# Designing a minibinder for hypoxanthine/guanine phosphoribosyltransferase

The target is hypoxanthine/guanine phosphoribosyltransferase: MKLLKESLKNAPVIMKGNYPYFIHPLTDGIPEIDPAVLKDAVNEIIKVIDIDNFDKIVAVEAMGLPIGVALSMELTKPMTVIRKRPYGLSGEVMVEQQTGYSKGKLYINSISSQDTLLLVDDVLSTGGTITAVVDGIKKIGAKISDIVVVVNKNRNIKEVEQKIGFKIKTIVNIEIVDGKVKVLD

The starting binder is: QITLAEFLEEFDFDDEEFEMINHAAEEAEGEGLDPDSAEDFIKYAKKIGLLDYLFEPEEYEPFQ

Predicted structure:
């Protein structure tokens, strides 16, 4: 994971209002998705998952998708995209994400109780997205093999894990200190 | 008159954008504003230069 960690250490941080926002190819697509960095992240994900214990990859738009697509091709497994807009298809499940003062909706399609899923995402911040997705998967009655995020910014990940009842595997843990990305592991 | 949560339902923010919003709402509360008020949030977010990172101008103009 040398390339991934180095790219994160060098990620620019800008102030969006009062919020120090880091900009990285895998979380923003900016300046570009370097295939070597993406491959480094995918290889690290494969090391921590049970590749024989799921039949479908689930990723959330937008920046979970490059990771999900790369894994789908590498492992030759189908992928389902969770959207932020409804399609109105039979069997579509809406879930609400709520965290602090915020509320949003996600729409799950093409998952059934017969599926065993690998859930992947690019970044964990509040944990609201992962919580909502796991909630929806539980309501559908599908199984979850693993939950993996590439970049973890959440300082209280154990609280998210306790809430959802699953471990969240993280590839790189970071914090932003004095306007710079600090890799913690 | 609407809550921040009701206002935000119309938008498709990601997990990090929700963290940005929560961070700003907490600061607004510390300055004596109502963090559950969309109007108070927009007022504070404008003050700190956050609005254009989250919204198009027409989406918050009714609050100005």
């Amino acid at each position: 994971m040398k390339l991934l960690k180095e790219s994160l250490k060098n990620a620019p941080v800008i102030m969006k209002g009062n919020y120090p926002y880091f900009i990285h190819p895998l979380t923003d697509g900016i300046p570009e998705i370097d295939p070597a960095v993406l491959k480094d992240a995918v290889n690290e994900i494969i090391k921590v998952i049970d590749i024989d214990n799921f039949d479908k990859i689930v990723a959330v738009e937008a920046m979970g998708l490059p990771i999900g697509v790369a894994l789908s091709m590498e492992l030759t497994k189908p992928m389902t995209v969770i959207r932020k807009r409804p399609y109105g298809l039979s069997g579509e499940v809406m879930v609400e994400q709520q965290t602090g003062y915020s509320k949003g909706k996600l729409y799950i399609n093409s998952i059934s109780s017969q599926d065993t899923l690998l859930l992947v995402d690019d970044v964990l911040s509040t944990g609201g997205t992962i919580t909502a997705v796991v909630d929806g998967i539980k309501k559908i009655g599908a199984k979850i093999s693993d939950i993996v995020v590439v970049v973890n910014k959440n300082r209280n990940i154990k609280e998210v894990e306790q809430k959802i009842g699953f471990k969240i595997k993280t590839i790189v843990n970071i914090e932003i200190v004095d306007g710079k990305v600090k890799v913690l592991d | 008159q609407i809550t921040l949560a009701e206002f935000l339902e119309e938008f498709d923010f990601d997990d990090e954008e929700f963290e940005m919003i929560n961070h700003a709402a907490e600061e607004a509360e510390g300055e004596g504003l109502d963090p559950d008020s969309a109007e108070d949030f927009i007022k504070y977010a404008k003050k700190i230069g956050l609005l254009d990172y989250l919204f198009e101008p027409e989406e918050y103009e009714p609050f100005q």

All structures and effects on binding described here are inferred by computation, not observed in experiments.

## Helix 2 and its neighbours

Round 1 introduces E9S/F18P, and predicted binding is about unchanged. In helix 1, Ser9 removes a negative charge near the target's Glu96 and makes a backbone hydrogen bond to target Lys103. In helix 2, Phe18 lies against the target's Gln97, Thr99, Ser102 and Lys103, whereas proline reaches only Thr99. Gains and losses may cancel. The starting design remains the template, the best design so far, on which each round builds.

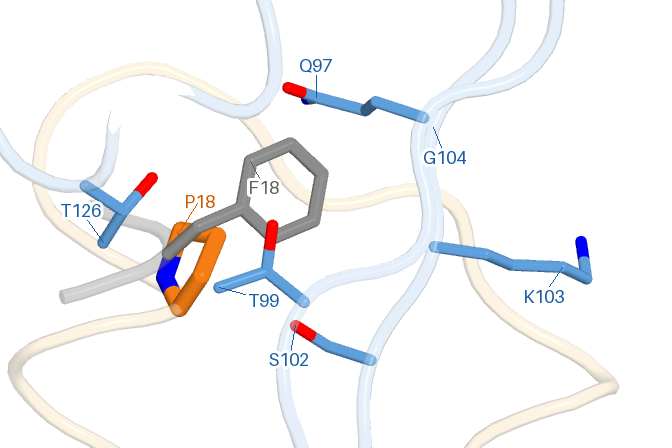
F18P near target Gln97, Thr99, Ser102 and Lys103, with the old side chain gray, the new one orange and target residues blue. Only one of the repeated predictions is pictured each time, with dashes for its possible hydrogen bonds; some don't hold up in repeat predictions, and the text doesn't count them.

In round 2, N22Y/E27Y/Y53P is predicted to bind worse. In helix 2, Asn22 hydrogen-bonds to the target's Thr99–Ser102 loop and Glu27 to target Asn18; in helix 4, Tyr53 rests against target Lys16. The variant has no reliable modelled placement, so the cause is uncertain: tyrosines may crowd polar sites, or proline may distort its helix.

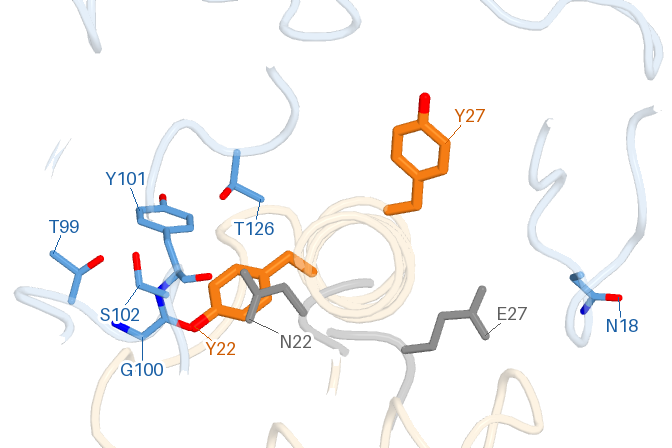
N22Y/E27Y with target Asn18 and Thr99–Ser102.

D15V/A24E, in round 3, is expected to hurt. Both sites are in helix 2, where Ala24 has no lasting target contact. Asp15, however, hydrogen-bonds to the target backbone from Ser125 to Gly128. A carboxylate suits such a row of backbone amides, and valine cannot accept their hydrogen bonds. This is a plausible explanation, though the variant's position is unresolved.

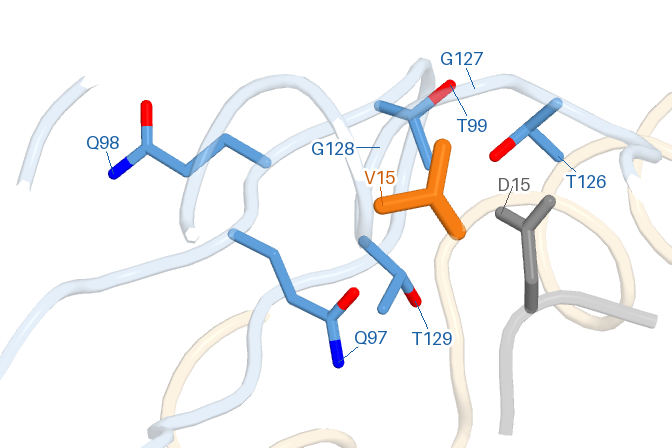
D15V, overlaid on the template's pose, beside target Thr126–Thr129.

Round 4's L4F/F18L/L50I underperforms in silico. Leu4 in helix 1 only grazes target Tyr101, Phe18 sits against the target's Gln97–Lys103 segment, and Leu50 in helix 4 touches target Lys16. All three stay hydrophobic but change shape. Without a dependable model of the complex, none can be singled out.

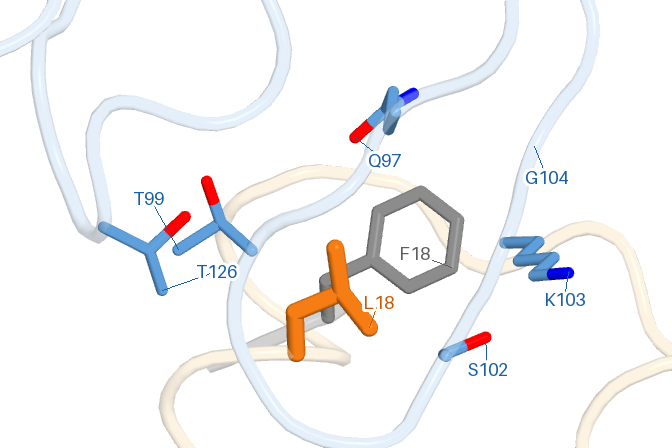
F18L among target Gln97, Thr99, Ser102 and Lys103.

Round 5 tests D15I/H23Y, which is predicted to diminish binding. Isoleucine, like valine, lacks the oxygens with which Asp15 holds the target's Ser125–Gly128 backbone. Tyrosine also enlarges helix 2's His23, which leans on target Tyr19. No convincing binding mode emerges, and either mutation could contribute.

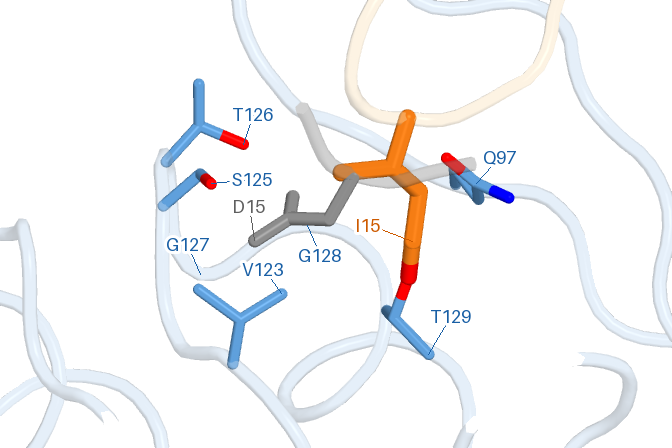
D15I beside target Val123 and Ser125–Thr129.

E19L/N22Y/H23Q is expected to hurt binding in round 6. The template's Glu19, in helix 2, hydrogen-bonds to target Tyr19 and forms a salt bridge with target Lys153; leucine can do neither. The other mutations disturb Asn22's hydrogen-bonding site and replace His23's ring. Lost polar pairing may be why the variant cannot be placed reliably.

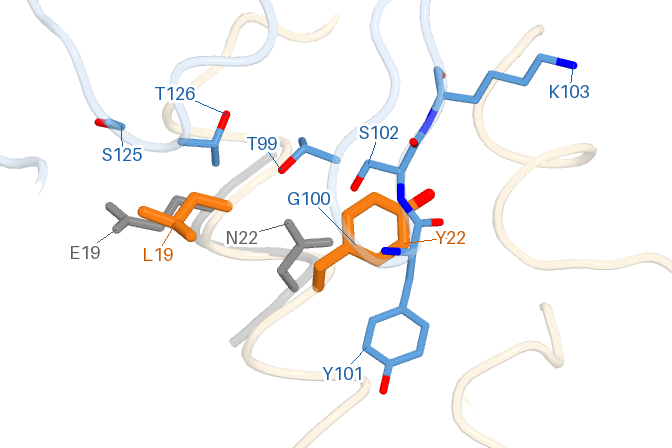
E19L/N22Y, overlaid on the template's pose, near target Thr99–Lys103, Ser125 and Thr126.

Round 7 combines F18L/E19F and is predicted to bind worse. Leucine removes the binder's ring beside target Gln97 and Ser102, while phenylalanine puts a nonpolar ring where Glu19 meets target Tyr19 and Lys153. The complex is too uncertain to supply new contacts, but a polar site plausibly resists this exchange.

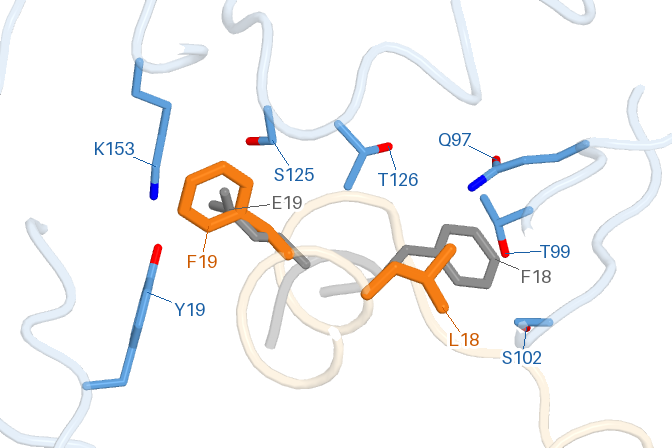
F18L/E19F with target Tyr19, Gln97, Ser102, Thr126 and Lys153.

In round 8, F18H/E19D outperforms the template in silico. His18 keeps a ring against target Gln97 and Ser102 and adds hydrogen bonds to both, which phenylalanine's side chain cannot make. The shorter Asp19 loses the salt bridge to target Lys153, but keeps the bond to target Tyr19 and gains one to Ser125. Nearby, binder Ile21 and Asn22 make new contacts with target Ser102. Closer polar matching probably explains the gain, and the pair enters the template.

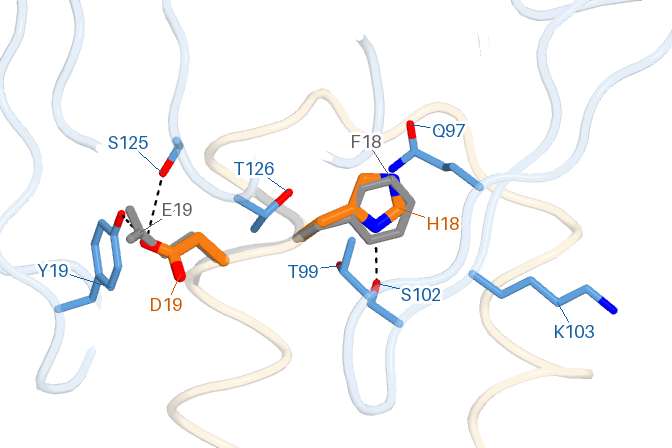
F18H/E19D with target Tyr19, Gln97, Ser102, Ser125 and Thr126.

## Helix 1 and the binder's loops

With L8T/P35E, round 9 leaves predicted binding much the same. Thr8, in helix 1, keeps leucine's contact with target Ser102 and adds a hydrogen bond to the Lys103 backbone. Glu35, in a loop, touches target Tyr101 as proline did. Binder Ala5 and Glu9 gain backbone bonds to the target, but Glu29 and Asp36 lose contact with target Tyr101, perhaps offsetting them. The template stands.

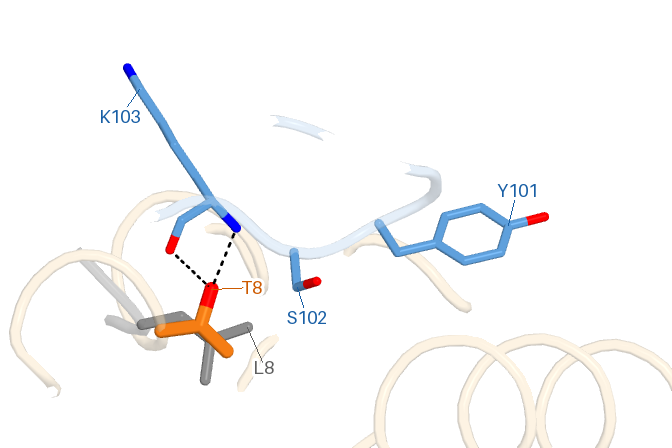
L8T beside target Tyr101, Ser102 and Lys103.

Round 10's A5W/I21S is predicted to bind far worse. Ala5 in helix 1 fits against target Lys103, and Ile21 in helix 2 against target Ser102. Tryptophan may be too large, or serine may remove useful packing; no trustworthy complex is available to distinguish these possibilities.

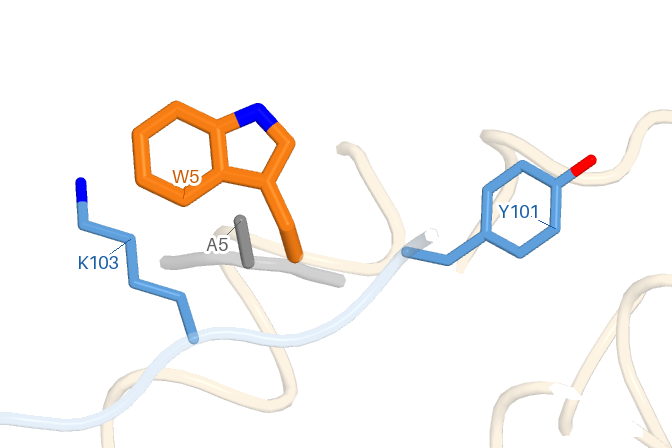
A5W next to target Tyr101 and Lys103.

E9Q/D12A, in round 11, is expected to hurt greatly. In the current template, Glu9 forms salt bridges with target Lys103 and Lys105, and the loop residue Asp12 forms one with target Arg85. Neutralizing both acids beside this basic surface may explain the uncertain docking, although round 1 tolerated serine at position 9 in an earlier template.

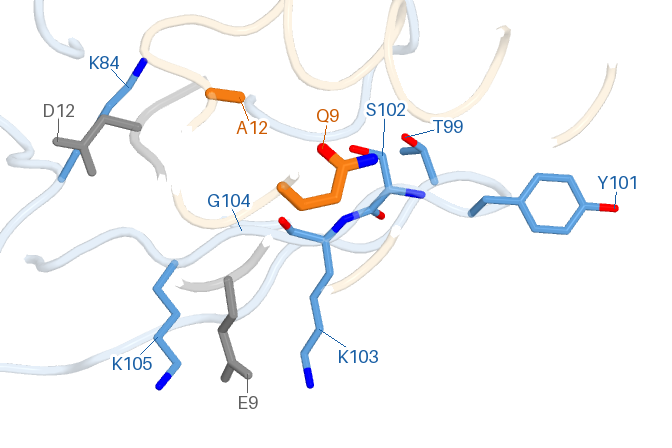
E9Q/D12A, overlaid on the template's pose, near target Lys84, Lys103 and Lys105.

## The target-facing side of helix 2

Round 12 makes D19E/N22D, which underperforms in silico. Glu19 keeps aspartate's hydrogen bonds and regains the salt bridge to target Lys153. Asp22, however, only brushes the target's Thr99–Tyr101, losing asparagine's hydrogen bonds, and binder Glu9 parts from target Lys105. The restored salt bridge apparently does not make up for these losses.

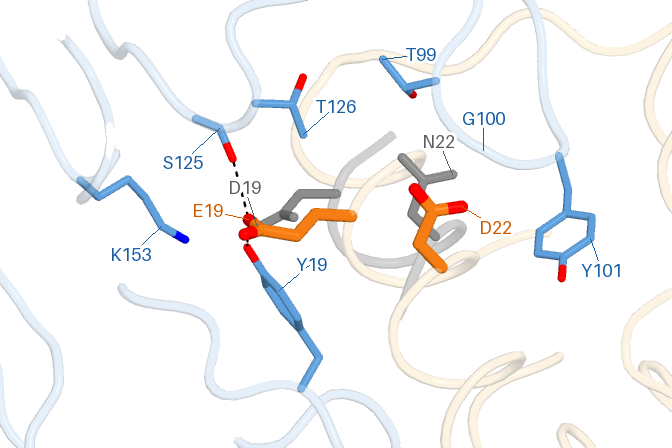
D19E/N22D with target Tyr19, Thr99–Tyr101, Ser125 and Lys153.

In round 13, D19A/M20I is predicted to diminish binding. Ile20 preserves methionine's contacts with the target's Lys16, Tyr19 and Tyr21. Ala19 still touches target Tyr19 but gives up the hydrogen bonds to it and Ser125. Binder Glu16 picks up those partners, yet the lost carboxylate remains the likelier cause.

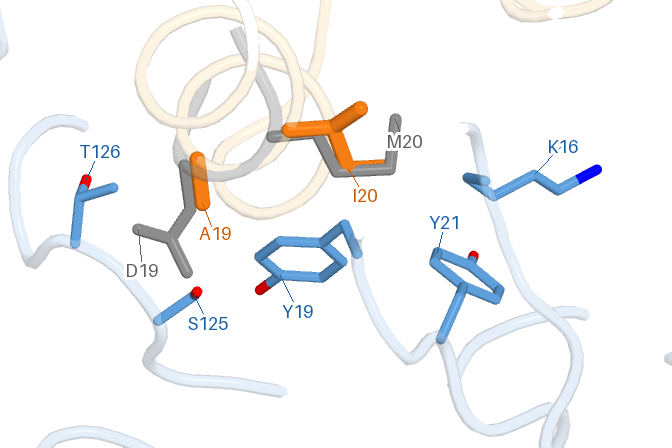
D19A/M20I with target Lys16, Tyr19, Tyr21, Ser125 and Thr126.

D15L/Y53M underperforms by a wide margin in silico in round 14. Methionine replaces the binder's ring against target Lys16, and leucine removes Asp15's hydrogen-bonding group. As with valine and isoleucine, the complex is unresolved. The repetition implicates Asp15, although it is never mutated alone.

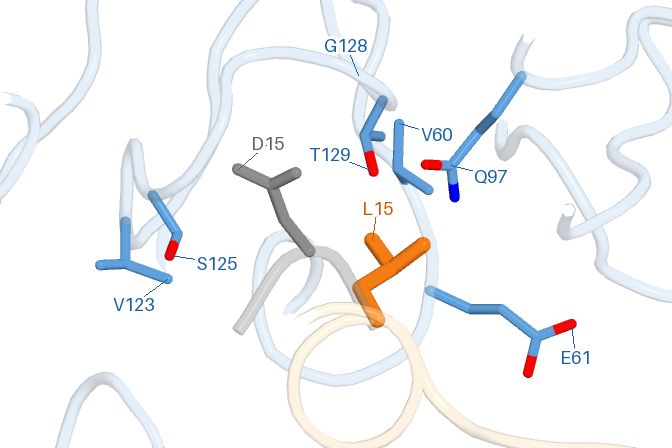
D15L near target Val123, Ser125, Gly128 and Thr129.

Round 15 brings E16W/M20W, predicted to bind much worse. Binder Glu16 and Met20 both lie against the target's Tyr19 and Tyr21, and Glu16 also pairs with target Lys153. Adjacent tryptophans may overfill this surface, though the model gives no dependable arrangement to check.

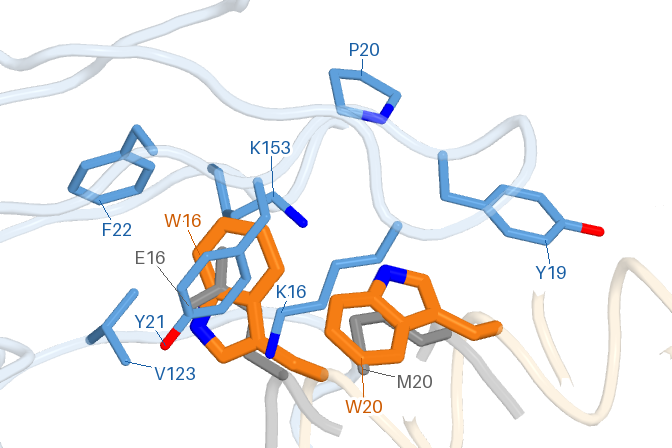
E16W/M20W with target Lys16, Tyr19, Tyr21, Val123 and Lys153.

In round 16, L8T/E16V/N22D is predicted to boost binding. Val16 gives up the salt bridge to target Lys153 but keeps both tyrosine contacts and reaches target Val123, a good match for a compact hydrophobic group. Thr8 again bonds to the target's Lys103 backbone, while binder His18 loses its bond to target Gln97. Asp22 now hydrogen-bonds to target Thr99, Tyr101 and Ser102; its contrast with round 12 suggests dependence on neighbouring residues. No mutation earns sole credit, and all three join the template.

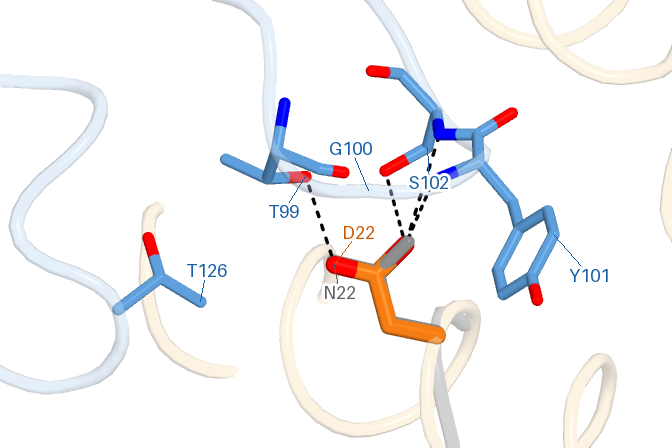
N22D against target Thr99–Ser102.

## The first loop and the target's lysines

D12G/H23I is expected to help in round 17. Gly12 surrenders the salt bridge to target Arg85 but makes a backbone hydrogen bond to target Lys84, perhaps because glycine lets the loop adjust. Binder Glu10 takes over Glu9's salt bridge with target Lys105, and Asp22 trades its bond to target Thr99 for one to the Gly100 backbone. Ile23 offers a nonpolar surface to target Tyr19 in place of histidine's ring. Both mutations are kept.

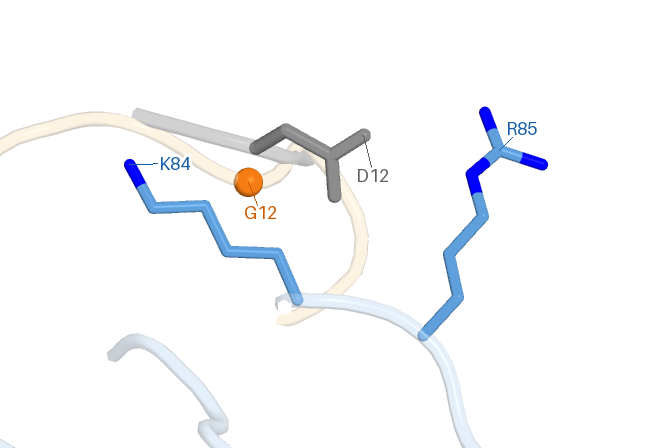
D12G beside target Lys84 and Arg85.

## What the target asks of a binder

The best design carries L8T/D12G/E16V/F18H/E19D/N22D/H23I. It has a confidently modelled interface and is predicted to bind far better than the start.

Its sequence is: QITLAEFTEEFGFDDVEHDMIDIAAEEAEGEGLDPDSAEDFIKYAKKIGLLDYLFEPEEYEPFQ

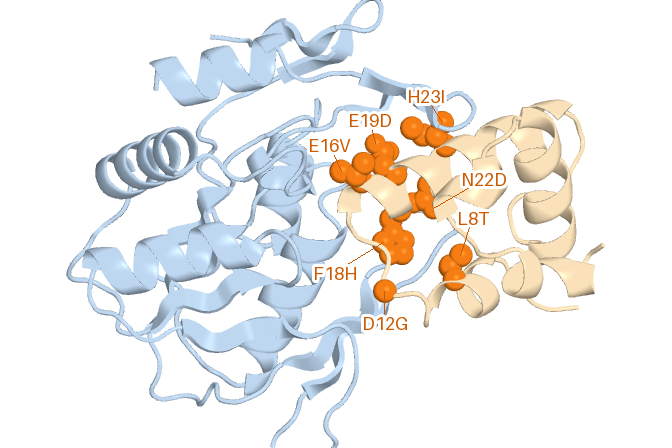
The final complex, with the target pale blue, the binder pale orange and side chains that differ from the start as orange spheres.

The predictions favor compact polar side chains where helix 2 meets the target's loops: Asp15 for the Ser125–Gly128 backbone, His18 for Gln97 and Ser102, Asp19 for Tyr19 and Ser125, and, in the right context, Asp22 for Gly100–Ser102. Against the target's Tyr19 and Tyr21, they favor modest hydrophobic groups, supplied by Val16, Met20 and Ile23.

Along helix 1 and the following loop, the preferred design keeps Ala5 small, uses Thr8 and Gly12 for hydrogen bonds to target Lys103 and Lys84, and sets Glu9 and Glu10 against target Lys103 and Lys105.

The predictions disfavor variants with nonpolar residues at binder positions 15 or 19, leucine at 18, tyrosine at 22, tryptophan at 5 or at 16 and 20 together, or both acids removed from 9 and 12. Because every round changes several residues, these preferences are inferences from combinations.